A three-helix minibinder for a Halomonadaceae protein tyrosine phosphatase

The target phosphatase: MIRVLFVCLGNICRSPMAEGLFLQGVQRKALEDRIEIDSCGVGDYHVGEPPDPRAQREAHQRDADISDLRGRVIRPDDFERFDYILCMDADNLSALRRMAPRDRRAHVGLLMDFSHEGTGVEIGDPYFGNTDNFEQVADQIAAGCQGLLEHIERREALG

The starting binder, 67 residues long: SLIAAMPRKLFKQGAEIWEKEASENEPSEEQLKIIAMHKEYSQRNATREEMAELFRLGRDFKLANPN

Backbone model:
């Protein structure tokens, strides 16, 4: 079992969309018995809340239903349970690296490092944005998730 | 803390974006109040509960005023 955790600040916009869109790719390849997916936040401002309605709408337009997801904060055990812990922006990454044990087994990094767009590319928080910002964020997430799935298939000899 | 600093940075960024939008369109009293709250909370040590409430207010404002 390969375990993937998506992380943003609040776990209501970016990381729930990533969980939903990555699950679509995993299902299309019939890998759902080999890959486990979850999401969380570095902050606890939205614990127990459903995803932002704007994120739900954008995911729905891409045939992903994230309405049953609920916000949670990252836990210390996540660094031992998950193989890939992938976040959205440099602030998320800095927070994760401060929390992570030095001997962690998890790969901790930016989701977009797995895209074709180079390293260090960030997915900005759409909290203050409009419909176009959510579309742009979802496009970035989809590209990162596609590259991540290709990487996992190759490295973990799936399929 | 590093975690608490992230909402303050985001609130500052949001206030700047919404201030520009307000200067380009006749802003409502509600819009001006939301912007002022984001500016205030970007500069002070708000509690977790206060930050969570401001997140909800800003989201609800954007949902009511898309684009």
């Amino acid at each position: 079992m390969i375990r993937v955790l998506f992380v943003c600040l609040g776990n209501i916009c970016r990381s729930p969309m990533a969980e939903g869109l990555f699950l679509q790719g995993v299902q299309r390849k019939a890998l759902e018995d080999r890959i486990e997916i979850d999401s969380c936040g570095v902050g606890d401002y939205h614990v127990g809340e459903p995803p932002d309605p704007r994120a739900q709408r954008e995911a729905h337009q891409r045939d992903a239903d994230i309405s049953d997801l609920r916000g949670r904060v990252i836990r210390p055990d996540d660094f031992e349970r998950f193989d890939y812990i992938l976040c959205m922006d440099a602030d998320n990454l800095s927070a994760l690296r401060r929390m992570a044990p030095r001997d962690r087994r998890a790969h901790v990094g930016l989701l977009m490092d797995f895209s074709h767009e180079g390293t260090g590319v960030e997915i900005g928080d759409p909290y203050f944005g409009n419909t176009d910002n959510f579309e742009q964020v979802a496009d970035q997430i989809a590209a990162g998730c596609q590259g991540l799935l290709e990487h996992i298939e190759r490295r973990e000899a799936l399929g | 803390s590093l975690i608490a600093a992230m909402p303050r940075k985001l609130f500052k960024q949001g206030a700047e974006i919404w201030e520009k939008e307000a200067s380009e369109n006749e802003p409502s009293e509600e819009q001006l109040k939301i912007i002022a709250m984001h500016k205030e909370y970007s500069q002070r040590n708000a509690t977790r509960e206060e930050m969570a409430e401001l997140f909800r207010l800003g989201r609800d404002f954007k949902l009511a005023n898309p684009n």

The site is made of loops and adjoining helices. It presents the aromatic side chains of Tyr45, Tyr127 and Phe128, the aliphatic Leu9 and Val42, and several acids, including Asp44, Asp52 and Asp91. The binder meets it mainly with its first and third helices. All structures here are computed, and every verdict on binding is a prediction drawn from them rather than a measurement. Each round tests one binder mutation against the incumbent, the best design so far.

Round 1 changes Lys62 to Arg in the third helix, where the lysine grazes target Arg54, Tyr127, Phe128 and Gly129. Should this mutation be adopted, the target is predicted to be held far more weakly. No reliable binding pose emerges. The charge is conserved, and such light contacts do not explain the loss.

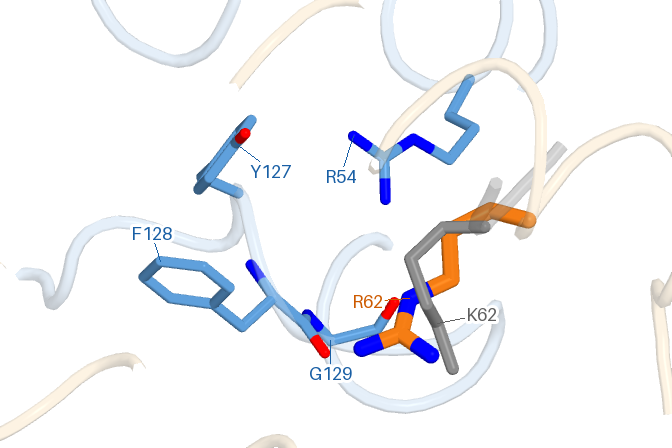
Lys62 to Arg, laid onto the incumbent's pose, with the old side chain gray, the new one orange, and target Arg54, Tyr127, Phe128 and Gly129 blue. In every panel, a dashed line is a polar contact in that particular model; a bond that most other predictions lack is treated as absent in the text.

Round 2 changes Leu2 to Glu in the first helix, where the leucine rests against target Arg98. With glutamate, the binder is expected to bind far less avidly. Its placement becomes uncertain. Although an acid could pair with arginine, leucine's nonpolar contact may matter more.

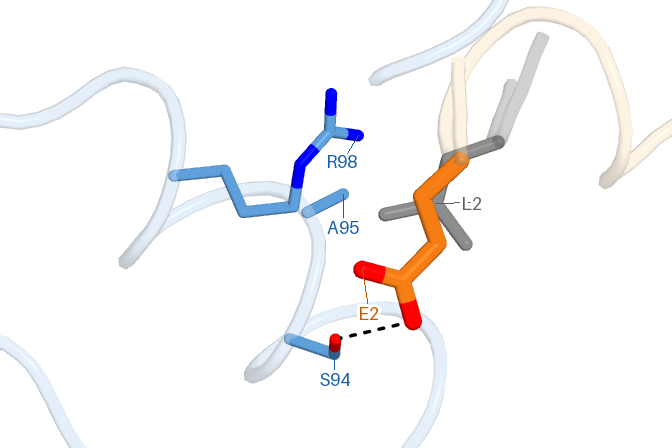
Leu2 to Glu beside target Ser94, Ala95 and Arg98.

Round 3 changes Lys62 to Asp, reversing the charge that skims target Arg54 and the Phe128 loop. The variant is dropped, as its predicted binding is far worse. It has no dependable pose. Since arginine also fails here, charge alone is unlikely to explain the preference for lysine.

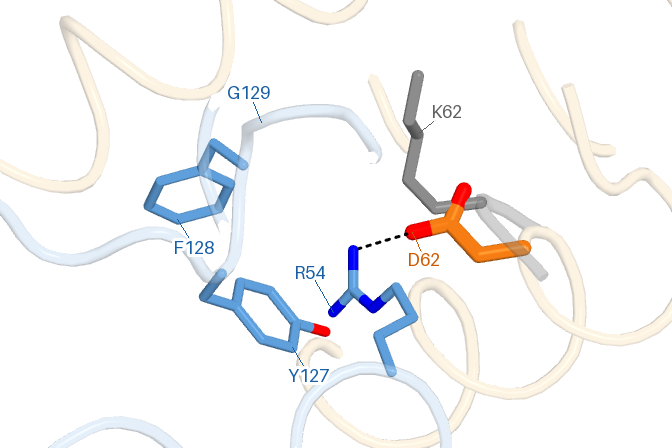
Lys62 to Asp near target Arg54, Tyr127, Phe128 and Gly129.

Round 4 changes Ala52 to Met in the third helix, where the alanine lies against target Tyr45. The computed verdict is weaker binding than the incumbent's. Methionine still touches Tyr45, and binder Phe11 and Phe55 gain contact with target Phe128, but binder Trp18 and His38 lose their hydrogen bonds to that loop. The longer side chain may shift how the binder sits.

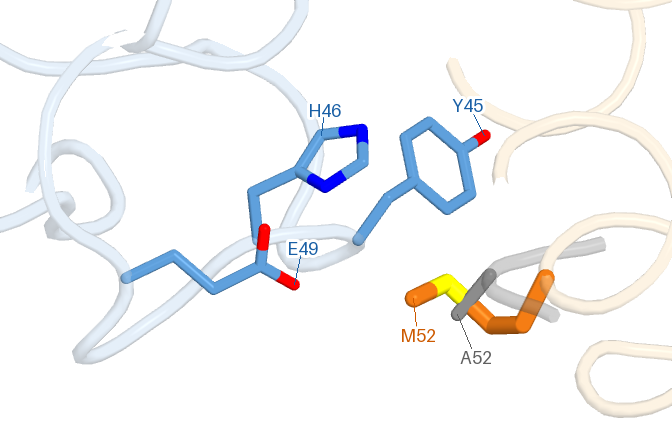
Ala52 to Met beside target Tyr45, His46 and Glu49.

Round 5 changes Leu54 to Tyr in the third helix, at a residue joined to target Tyr127 by a backbone hydrogen bond. The upshot is far worse predicted binding. The model cannot place the variant with confidence; perhaps the larger ring does not fit the space leucine fills.

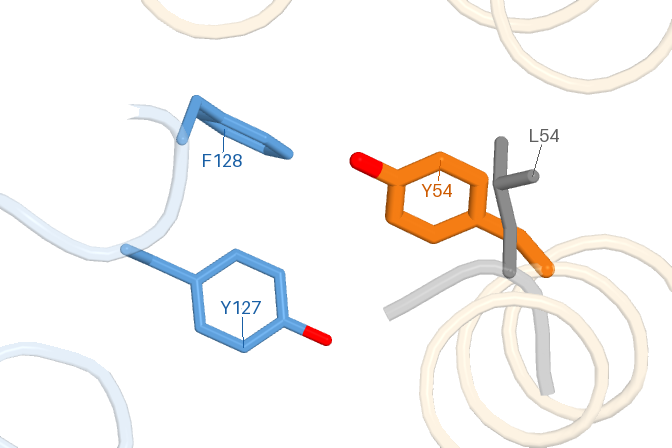
Leu54 to Tyr near target Tyr127 and Phe128.

Round 6 changes Asn45 to Asp in a binder loop that has no lasting contact with the target. Should aspartate be adopted, a much weaker hold is expected. No trustworthy pose results, and the interface contacts offer no explanation.

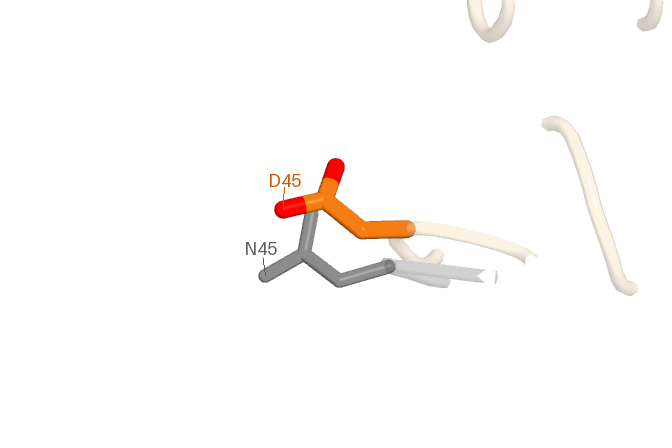
Asn45 to Asp, with no target residue close enough to draw.

Round 7 changes Leu2 to Phe, again replacing the side chain that leans on target Arg98. With phenylalanine, the binder is predicted to bind much less avidly. Its pose is unresolved. Taken with the glutamate result, this suggests that the position needs leucine's size and shape as well as its nonpolar character.

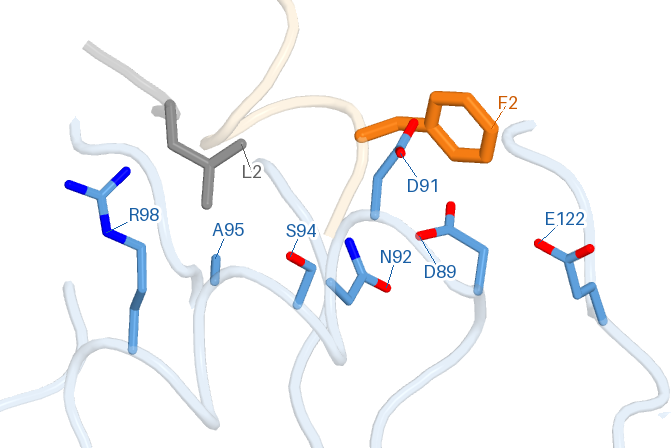
Leu2 to Phe, laid onto the incumbent's pose, near target residues including Ser94, Ala95 and Arg98.

Round 8 changes Gly14 to Asn in the first helix, where the glycine just brushes target Phe128. The variant is set aside, with far poorer computed binding. It finds no convincing pose, possibly because a side chain here takes room that the target's ring needs.

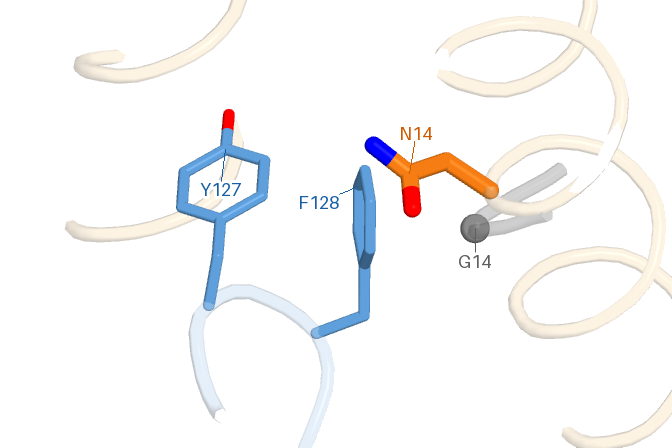
Gly14 to Asn, laid onto the incumbent's pose, near target Tyr127 and Phe128.

Round 9 changes Phe11 to Asp, a turn earlier in that helix and also in light contact with target Phe128. The prediction is greatly weakened binding. No firm pose is found. A carboxylate probably makes a poor neighbor for the target's nonpolar ring, and aspartate may also destabilize the helix.

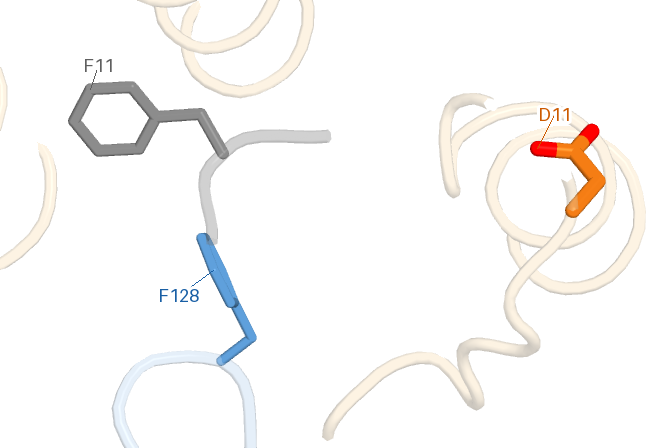
Phe11 to Asp beside target Phe128.

Round 10 changes Lys9 to Ile in the first helix, where the lysine forms a salt bridge with target Asp91. What emerges is far worse modeled binding. The pose is uncertain, but isoleucine cannot form the ion pair, which is a plausible cause. The starting design remains the incumbent.

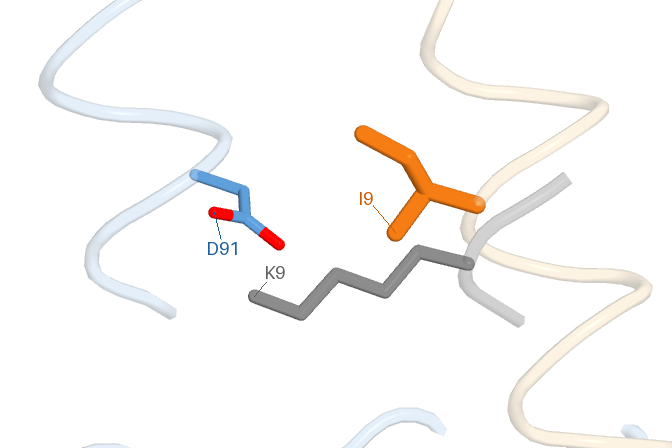
Lys9 to Ile beside target Asp91.

Round 11 changes Pro7 to Tyr in the first helix, where the proline sits against target Tyr45. Should tyrosine be adopted, the target is predicted to be held more tightly, so the mutation is carried forward. The new ring lies against target Leu9. Binder Arg48 and Ala52 gain backbone-mediated hydrogen bonds with target Tyr45, and binder Phe11 closes on target Phe128, although binder His38 loses its hydrogen bond to target Tyr127. Reaching Leu9 and relieving proline's constraint on the backbone may both help.

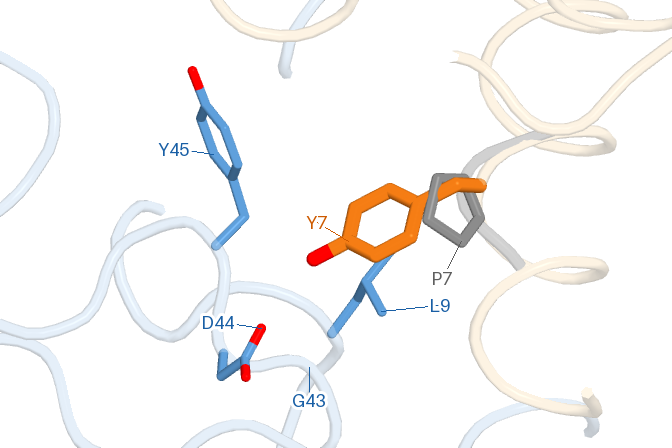
Pro7 to Tyr among target Leu9, Gly43, Asp44 and Tyr45.

Round 12 changes Trp18 to Phe in the first helix; in the new incumbent, the tryptophan only grazes target Phe128. With phenylalanine, the binder is expected to bind more avidly, and this variant becomes the incumbent. Phe18 now nestles against Phe128, as does binder Lys62, while binder Leu54 loses that contact. The smaller ring seems to fit its aromatic partner more closely.

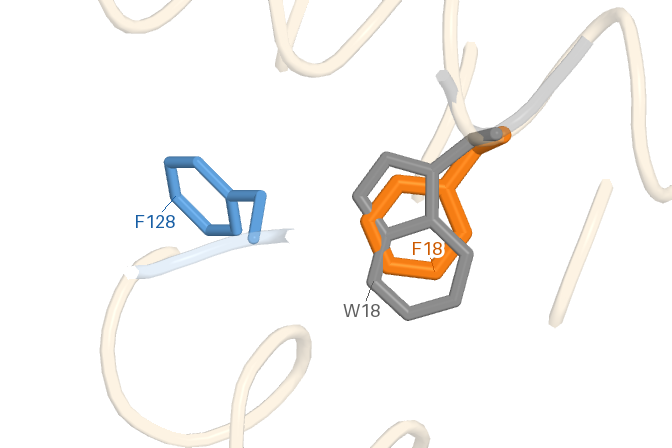
Trp18 to Phe beside target Phe128.

Round 13 changes His38 to Leu in the second helix, where the histidine contacts target Phe128. The variant is kept, as it is predicted to bind better. Leucine preserves the contact, and binder Leu54 returns to the same ring. With histidine's hydrogen bond to the target already gone, a nonpolar side chain probably suits this pocket better.

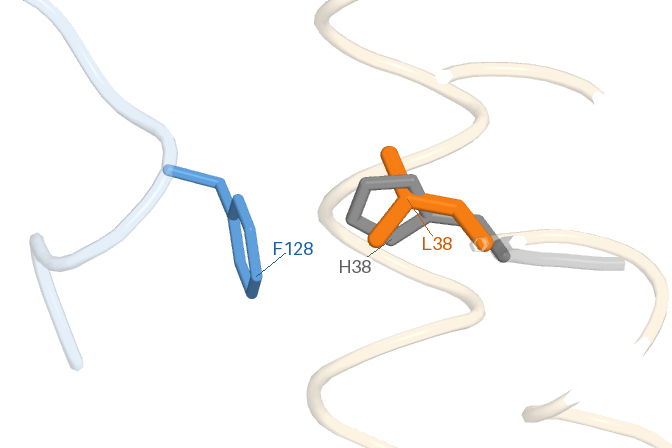
His38 to Leu beside target Phe128.

Round 14 changes Asn67 to Ser at the binder's C terminus, which lightly touches target Asn130. The computed verdict is essentially unchanged binding, so the incumbent stands. Serine makes the same glancing contact, suggesting that neither side chain contributes much.

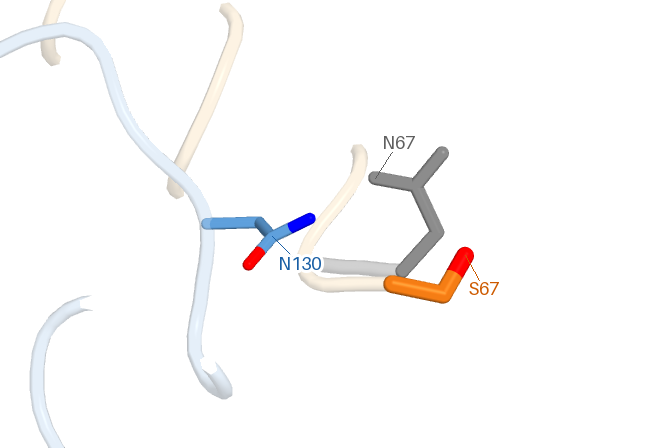
Asn67 to Ser near target Asn130.

Round 15 changes Leu54 to Lys, replacing a side chain that now presses against target Phe128. The upshot is far worse predicted binding. Lysine makes no lasting target contact, and binder Arg48 and Ala52 lose their hydrogen bonds with target Tyr45. As tyrosine also fails here, the position appears to need a compact, nonpolar residue.

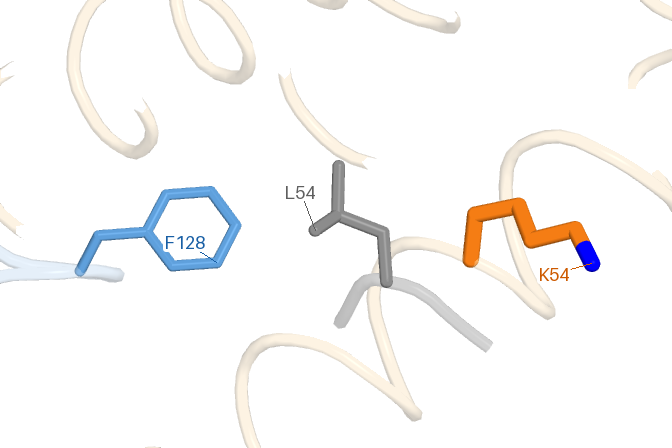
Leu54 to Lys near target Phe128.

Round 16 changes Phe18 to Ser, replacing a ring that rests on target Phe128. Should serine be adopted, the target is expected to be held more weakly, so phenylalanine stays. Serine has no steady contact with the target and is presumably too short and polar to line the pocket. Binder Arg59 also loses its salt bridge with target Asp52.

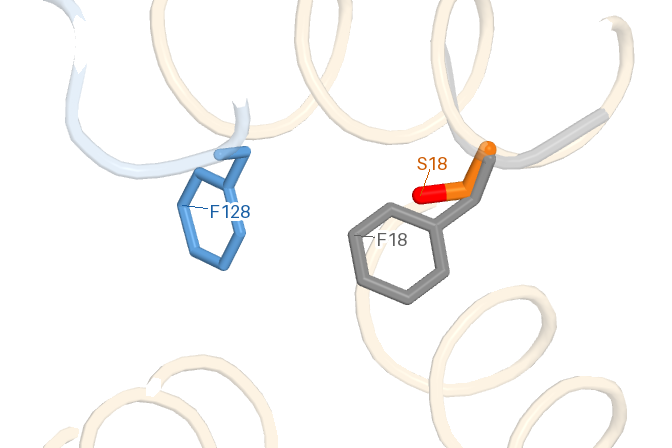
Phe18 to Ser near target Phe128.

The best design combines Pro7 to Tyr, Trp18 to Phe and His38 to Leu, and is predicted to bind far better than the starting design, through a confidently modeled interface.

Its sequence: SLIAAMYRKLFKQGAEIFEKEASENEPSEEQLKIIAMLKEYSQRNATREEMAELFRLGRDFKLANPN

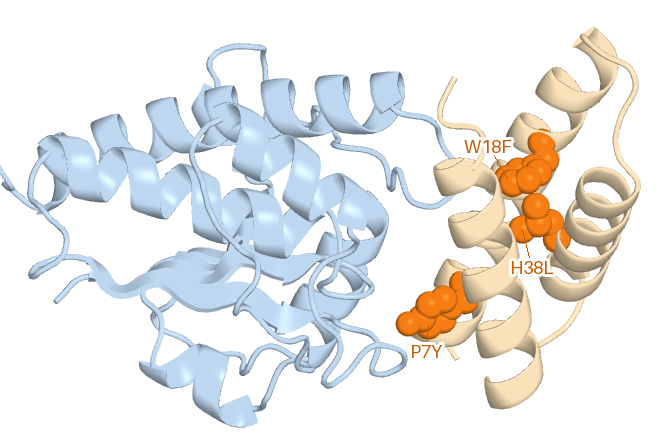
The whole final complex, with the target pale blue, the binder pale orange, and the Tyr7, Phe18 and Leu38 side chains as orange spheres.

Above all, the predictions favor a close-fitting nonpolar pocket around target Phe128, lined by binder Leu10, Phe11, Ile17, Phe18, Leu38, Leu54 and Phe55. Phenylalanine is preferred to tryptophan or serine at position 18, leucine does best among the residues tried at 38 and 54, and glycine probably leaves needed room at 14. A second patch sets binder Ile3, Met6 and the aromatic Tyr7 on the surface formed by target Leu9 and Val42, while binder Arg48, Met51 and Phe55 cover target Tyr45.

Positive binder side chains meet the target's acids: Lys9 pairs with Asp91, Arg48 with Asp44, and Arg59 with Asp52, though only the first pair is probed by mutation. The predictions disfavor charged or small polar residues in the Phe128 pocket and added bulk at binder positions 52 and 54. They also favor keeping binder Leu2, Asn45 and Lys62, the last two a reminder that a residue with little or no target contact is not necessarily free to change.